# Interface mutations in a minibinder against a DUF3891 domain-containing protein

## The starting design

The starting design is a 75-residue minibinder with two helices joined by a loop. It lies mainly along its second helix against the target, a DUF3891 domain-containing protein from Bacteroidota. All structures and outcomes described here come from computation, and none has been measured.

Target sequence: MIVNYTESGWQIITQRSHGLLAAQICAHWRKDRQPERWVETLIATAEHDDVYNEWQNTDLLNEAGGPVNFKQTGFKLEYGERLIDMAETKSAYIALLISRHIQFIHGEDLTAKTFISSLKKKEKNWLLVAGVKTQEVDRAYELVEFCDAFSLLICQGLVQPEGRKIEISKGPDGRAYEMRASGDDLIVEPWPYDVDSVVLSWESRTLSQLSFKSVELFKKAVIDANPVTHQLRLLKCP

Starting design: SEDEERIKELQELIEEKAKELVKQAKKLAKVLQRGKERGKLTLDEADEIHDIKLDMVSSTLAMVLATEEIEEILQ

A model of the two together, with the target as the first chain:
């Protein structure tokens, strides 16, 4: 989950809701720069964190009884294995992209070393089955990573305080994408879409209670909280 | 007594979290000073500030809850 602290308490964005926001950022990508395996690339973008489910996970609270933010979780083998299993049941191409994601997030975590080595051993077969080359996968993952990074910036409210430019990510094709606020809208440069504007939407839940005695009480509070829909318009630089 | 031991544990927890809060506040001040000198925040700095704020809330919450438990014991 993505966790923000607000005057109203904990604002929670579920990990899968973040994945859908990343997919919205991806969905309108200009056609002449889309990976060839477009539908599968979009699905991998949407589902790259789908192993995380706040209704079912048990490691949601810290020692103070507050929610654990997604950056405060370490590598867990069972989550990595399940995420790869879920990807493989869809396609070898999606498994390649999810393998890149796991390596990107956990590549410097020594506890993930054996698992990442096992993923690298599977890549030859996944490439053969998918009928793609490493370079094609690497380029497609650049888009997945950009959309993931941009979605996380939005979810965390890191999009600006004073209309300053913030680099989102290195971006696909070696381009440095930047953002800045313009009133209630967000200007993105270079412009990645074929349309003049894109409207993004995501849900959050707010908890006024800051500490929970059990994960079960926390889950109940999140499930019972009324979701609020946010919208953000992306605009081309004038 | 059981209550005296519990109060001692809670006081030690409060002291531990207060030390963590001082460390967190010093980290925050350094990041904000770098942003001020540059005239902007980098993505990494904005991300670090977000994390430090969550850590500070967690440390403060632990201290408040420990205090409330001591108050209940001493009622």
């Amino acid at each position: 989950m993505i966790v923000n602290y607000t005057e109203s308490g904990w604002q929670i964005i579920t990990q899968r809701s973040h994945g859908l926001l990343a997919a919205q950022i991806c969905a309108h990508w200009r056609k002449d720069r889309q990976p060839e395996r477009w539908v599968e690339t979009l699905i991998a973008t949407a589902e790259h964190d789908d192993v995380y489910n706040e209704w079912q996970n048990t490691d949601l609270l810290n020692e103070a009884g507050g929610p654990v933010n997604f950056k405060q979780t370490g590598f867990k083998l069972e989550y990595g294995e399940r995420l790869i299993d879920m990807a493989e049941t869809k396609s070898a191409y999606i498994a390649l992209l999810i393998s890149r994601h796991i390596q990107f997030i956990h590549g410097e975590d020594l506890t993930a070393k054996t698992f990442i080595s096992s993923l690298k051993k599977k890549e030859k077969n996944w490439l053969l089955v998918a009928g793609v080359k490493t370079q094609e996968v690497d380029r497609a993952y650049e888009l997945v990573e950009f959309c993931d990074a941009f979605s996380l910036l939005i979810c965390q409210g890191l999009v600006q305080p004073e209309g300053r430019k913030i680099e989102i990510s290195k971006g696909p094709d070696g381009r440095a994408y930047e953002m800045r606020a313009s009133g209630d809208d967000l200007i993105v440069e270079p412009w990645p879409y074929d349309v003049d504007s894109v409207v993004l939407s995501w849900e959050s839940r707010t908890l006024s209670q800051l500490s929970f005695k059990s994960v079960e009480l926390f889950k109940k509070a999140v499930i019972d909280a009324n979701p609020v829909t946010h919208q953000l318009r992306l605009l081309k630089c004038p | 007594s059981e209550d005296e031991e519990r109060i001692k544990e809670l006081q030690e927890l409060i002291e531990e979290k207060a030390k963590e809060l001082v460390k967190q506040a010093k980290k925050l001040a350094k990041v904000l000073q770098r942003g001020k000198e540059r005239g902007k925040l980098t993505l990494d700095e904005a991300d670090e500030i977000h994390d430090i704020k969550l850590d500070m809330v967690s440390s403060t919450l632990a201290m408040v809850l420990a205090t409330e438990e001591i108050e209940e014991i001493l009622q």

Near the beginning of helix 2, binder Leu43 rests on target Leu153 and Ile166. In the middle, binder Asp47 and Asp51 form salt bridges with target Lys71, binder His50 hydrogen-bonds to target Val3 and Asn4, and binder Asp55 to target Gln72. Farther along, binder Leu54, Val57 and Leu61 cover a stretch of the target that includes Asn69, Trp10 and Leu210. Outside this helix, binder Lys40 lies against target Arg164, and binder Lys17 pairs with target Glu63.

Each design is made from, and compared with, the best one so far, called the parent.

## The binding face of helix 2

Design 1 carries D47M, replacing an aspartate that pairs with target Lys71. Against the target, the D47M form is predicted to perform far better than the parent. Methionine lies along Lys71, while binder Leu43 gains contact with target Ala149 and Ile168, and binder Ala46 with target Leu158. Nonpolar packing against the lysine's hydrocarbon stem seems to be worth more here than charge pairing. D47M is carried forward.

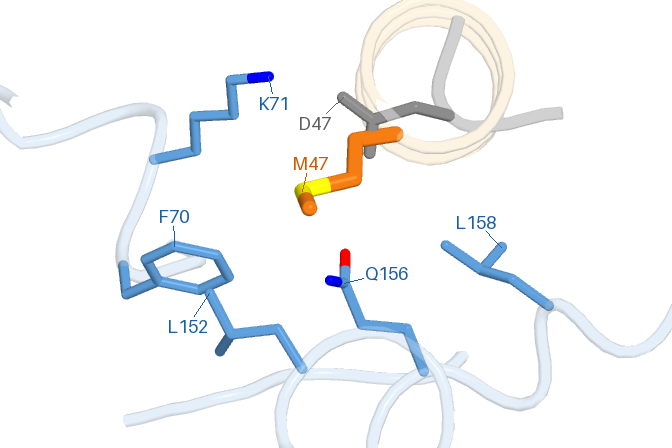
D47M beside target Phe70, Lys71 and Leu152, with the old side chain in gray, the new one in orange and target residues in blue. Throughout, dashed lines are the polar contacts of just the one model drawn; the text goes by what most predictions agree on, which may be fewer bonds.

Design 2 combines H50R and L54Q. His50 hydrogen-bonds to the target's Val3 backbone, Asn4 and Gln156 and touches its Leu158, while Leu54 covers target Val3 and Asn69. Carrying both mutations, the binder is expected to attach far less firmly. No reliable bound arrangement emerges, so contacts cannot explain the loss, and neither mutation can be singled out.

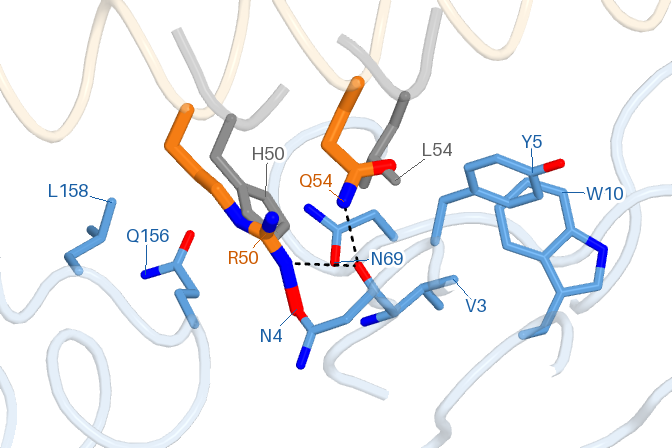
H50R and L54Q with target Val3, Asn4, Asn69 and Gln156.

Design 3 pairs A46F, at an alanine touching target Leu158, with H50N, at the histidine linking target Val3, Asn4 and Gln156. The predicted effect on affinity is strongly detrimental. Phe46 reaches target Leu158, Gln160 and Ile166, but Asn50 keeps only the hydrogen bond to Gln156. Asparagine may be too short to span the site, although the bulky phenylalanine could also contribute.

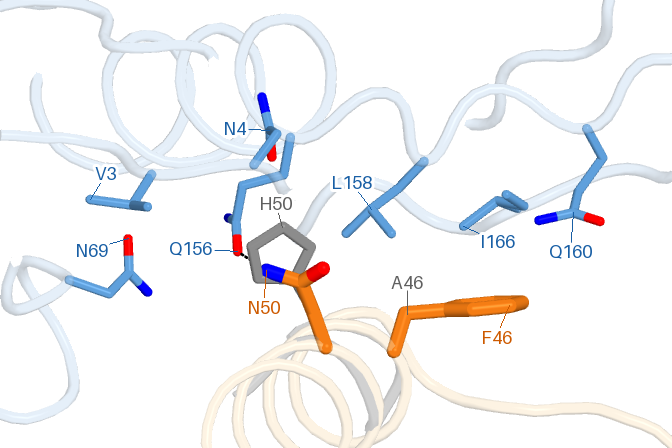
A46F and H50N with target Val3, Asn4, Gln156, Leu158, Gln160 and Ile166.

Design 4 makes L61Q, farther along the helix where leucine meets target Leu210 and Ser211. Introducing L61Q greatly lowers the computed affinity. Glutamine retains only Leu210, and binder Leu43 loses touch with target Ile168. A polar amide is probably a poor cover for this largely nonpolar patch.

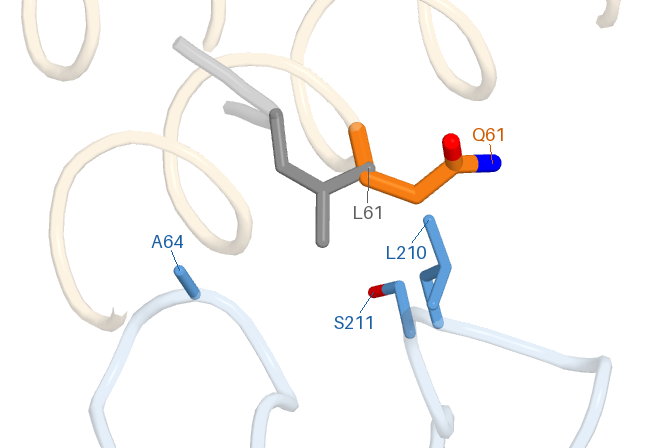
L61Q with target Ala64, Leu210 and Ser211.

## The loop and the middle of helix 2

Design 5 changes the loop with K40L and L41Y. In the parent, Lys40 only grazes target Glu178, and Leu41 makes marginal contact with target Gln160 and Ile166. This form is predicted to perform better than the parent. Leu40 nestles against target Lys165, Ile166 and Glu178, and Tyr41 against target Gln160, Arg164 and Ile166. Backbone hydrogen bonds join Tyr41 to target Lys165 and Glu167, and binder Gly39 to Lys165. Binder Lys36 also meets target Arg164.

The loop appears to dock along the edge of a target strand, which may outweigh two lost polar contacts, from binder Lys17 to target Glu63 and from binder Asp51 to target Asn69. This comparison does not separate the mutations, and both are carried forward.

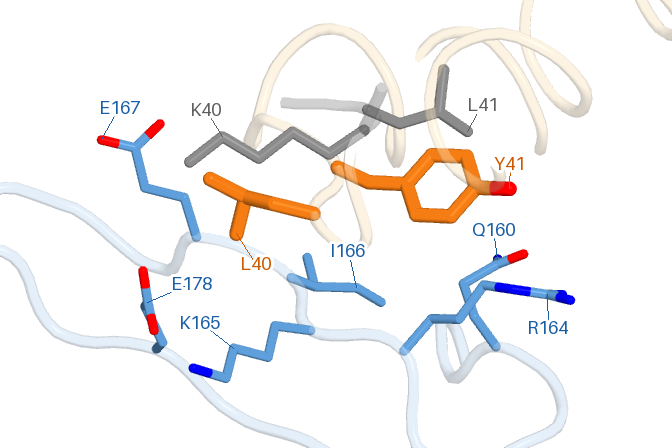
K40L and L41Y with target Gln160, Arg164, Lys165, Ile166, Glu167 and Glu178.

Design 6 carries D51N, neutralizing an aspartate that forms a salt bridge with target Lys71. With D51N, the binder is expected to attach less firmly. Asparagine still touches Lys71 and hydrogen-bonds to target Asn69, but the charge pair is gone, as are the contacts of binder Lys36 and Gly39. Either loss could account for the result.

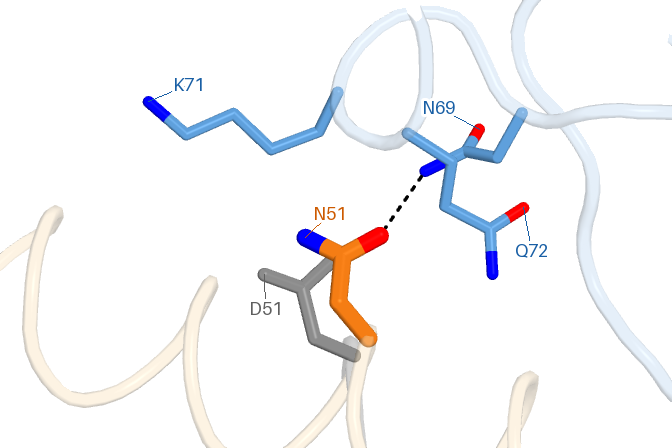
D51N with target Asn69, Lys71 and Gln72.

Design 7 makes Y41D, replacing the ring that lies on target Gln160, Arg164 and Ile166. The modelled effect on affinity is detrimental. Aspartate keeps only the backbone hydrogen bond to target Glu167, and binder Lys36 and Gly39 disengage. A larger, less polar side chain probably helps seat the loop.

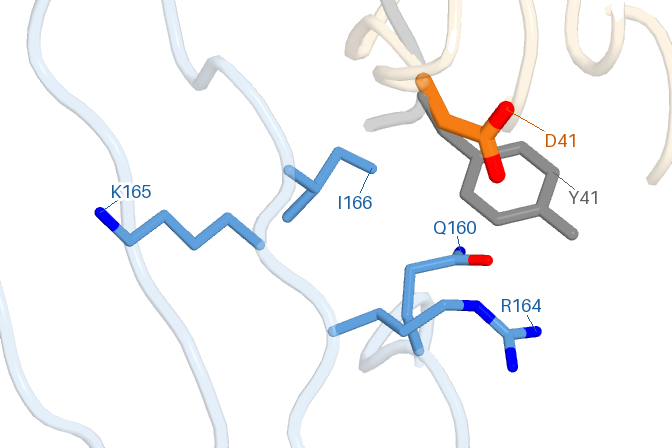
Y41D with target Gln160, Arg164, Lys165 and Ile166.

Design 8 carries H50F, at the histidine that hydrogen-bonds to target Val3, Asn4 and Gln156. Introducing H50F sharply lowers the predicted affinity. Phenylalanine still fits against target Gln156 and Leu158 but makes none of those bonds, and binder Met47 and Leu61 also lose contacts. This single mutation suggests that the site needs hydrogen bonding as well as bulk.

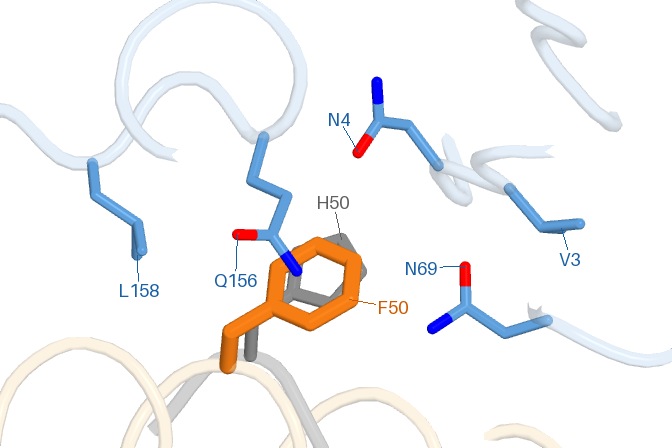
H50F with target Val3, Asn4, Gln156 and Leu158.

Design 9 combines H50K, in the same hydrogen-bond network, with V57Q, at a valine resting on target Tyr5 and Trp10. This form is predicted to perform far worse than the parent. Its placement on the target is too uncertain to assign contacts. An amide may suit the aromatic patch poorly, but its effect is not separated here from that of the lysine.

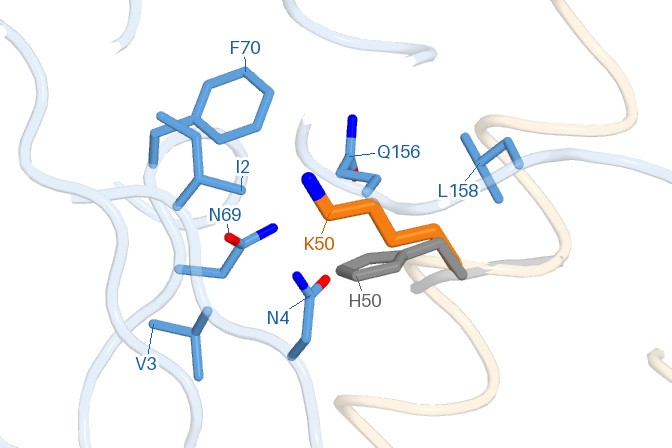
H50K laid onto the parent's pose, with target Val3, Asn4, Gln156 and Leu158.

Design 10 makes M47V, where methionine now spans target Lys71, Leu152 and Leu153. Carrying M47V, the binder is expected to attach far less firmly. Valine touches only Lys71, and contacts around the binder's loop shift. Hydrophobicity alone seems insufficient: valine is too short to reach the leucines, and its β-branching is unfavorable in a helix.

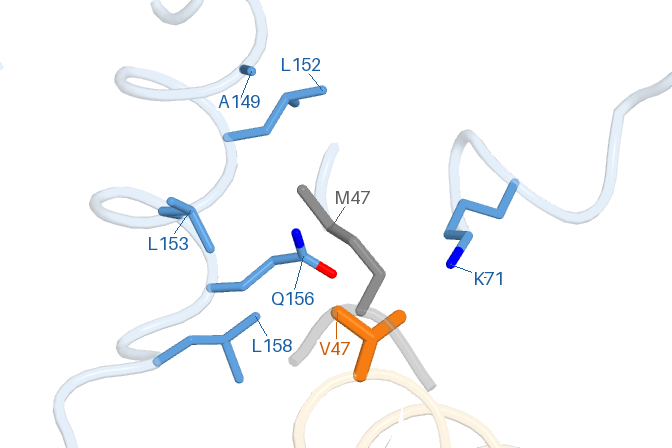
M47V with target Lys71, Leu152 and Leu153.

## Helix 1 and the rim of the interface

Design 11 carries K36Q, at a helix 1 lysine that lies against target Arg164 despite their shared positive charge. The predicted effect on affinity is detrimental. Gln36 makes no lasting contact, binder Tyr41 leaves Arg164, and binder Gly39 loses its bond to target Lys165. The lysine's packing, and perhaps its support of the loop, may outweigh the repulsion.

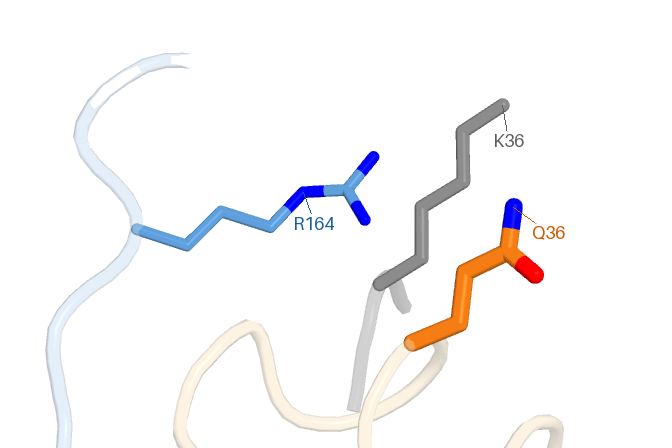
K36Q with target Arg164.

Design 12 pairs L32E in helix 1 with T60I in helix 2. Leu32 just brushes target Gln160, and Thr60 has no consistent target partner. Introducing the pair lowers the computed affinity. Neither new residue engages the target, and binder Tyr41 loses contact with target Arg164. The contacts do not explain this result well.

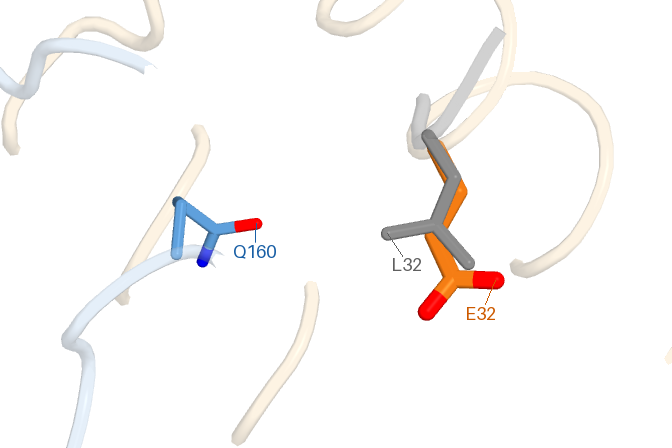
L32E with target Gln160.

## Helix 2 and its junction with the loop

Design 13 combines M47D, at the methionine touching target Lys71, Leu152 and Leu153, with S58T, at a serine that skims target Asn62 and Ala64. This form is predicted to perform worse than the parent. Asp47 restores the salt bridge to Lys71 and adds a backbone hydrogen bond, but misses both leucines. Thr58 remains peripheral. Lost packing at position 47 is the likelier cause, in keeping with design 1.

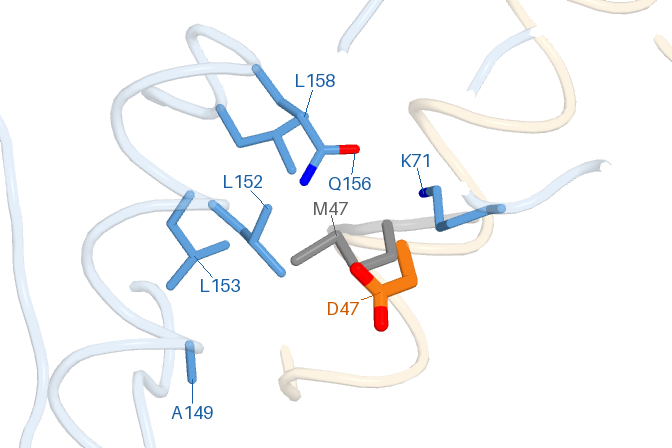
M47D with target Lys71, Leu152 and Leu153.

Design 14 makes L43F, where leucine touches target Leu153 and shares a backbone hydrogen bond with target Glu167. Carrying L43F, the binder is expected to attach more firmly. Phenylalanine keeps both interactions and extends to target Ala149 and Ile168, while binder Met47 shifts from Leu153 toward target Phe70 and Gln156. The ring probably fills this hydrophobic pocket more completely. L43F is carried forward.

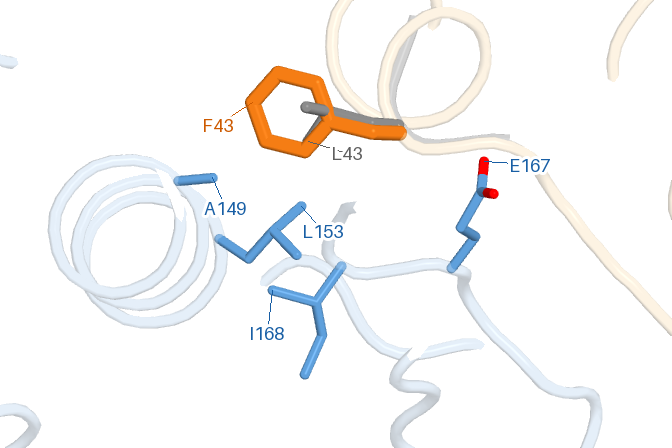
L43F with target Ala149, Leu153, Glu167 and Ile168.

Design 15 combines Y41L and H50K. Tyr41 lies on target Gln160 and Arg164, and His50 bridges target Val3, Asn4 and Gln156. No appreciable effect on affinity is expected, and the parent is retained. Leu41 keeps the Gln160 contact and both backbone hydrogen bonds. Lys50 hydrogen-bonds to Asn4 and lies along target Gln156 and Leu158. Each replacement seems to preserve enough of the original role, which points toward V57Q in design 9, although the parents differ.

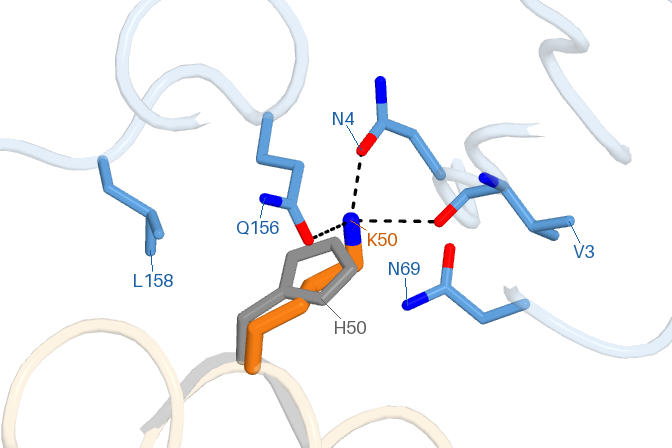
H50K with target Val3, Asn4, Gln156 and Leu158.

Design 16 carries L40S, at the loop leucine touching target Lys165, Ile166, Glu167 and Glu178. Introducing L40S leaves the predicted affinity about the same, and the parent is retained. Serine touches only Lys165, so the leucine's other contacts apparently add little. This suggests that L41Y supplies more of the gain in design 5.

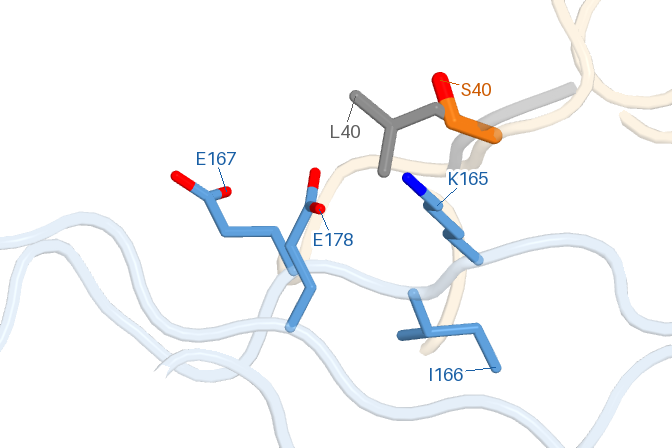
L40S with target Lys165, Ile166, Glu167 and Glu178.

## The interface as a whole

The best design overall is design 14, which carries K40L, L41Y, L43F and D47M. Its interface is modelled with confidence, and it is predicted to bind far better than the starting design.

Final sequence: SEDEERIKELQELIEEKAKELVKQAKKLAKVLQRGKERGLYTFDEAMEIHDIKLDMVSSTLAMVLATEEIEEILQ

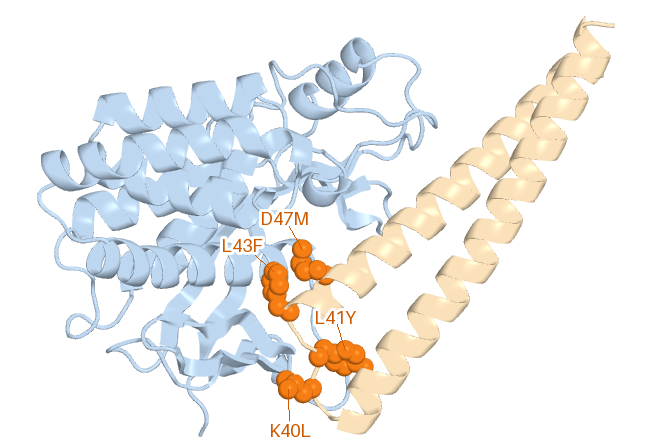
The final complex, with the target in pale blue, the binder in pale orange and side chains that differ from the start as orange spheres.

The predictions favor a helix with nonpolar packing on either side of a polar center. On one side, they favor an aromatic ring at binder position 43, facing target Ala149, Leu153 and Ile168, and a long, flexible nonpolar side chain at 47 over valine or aspartate. On the other, they favor leucine at 61 and, less certainly, nonpolar residues at 54 and 57. Every design with glutamine at one of these three positions fares much worse.

In the center, binder position 50 appears to need a side chain that both fits the site and hydrogen-bonds to target Asn4. Histidine does so, as does lysine in one background, whereas designs with phenylalanine, asparagine or arginine fare poorly. Aspartate is preferred to asparagine at binder position 51.

Around the loop, the predictions favor backbone pairing with target Lys165 and Glu167, supported by lysine at binder position 36 and by tyrosine, or possibly leucine, at 41. Position 40 tolerates a small polar residue, but aspartate at 41 and glutamine at 36 are disfavored.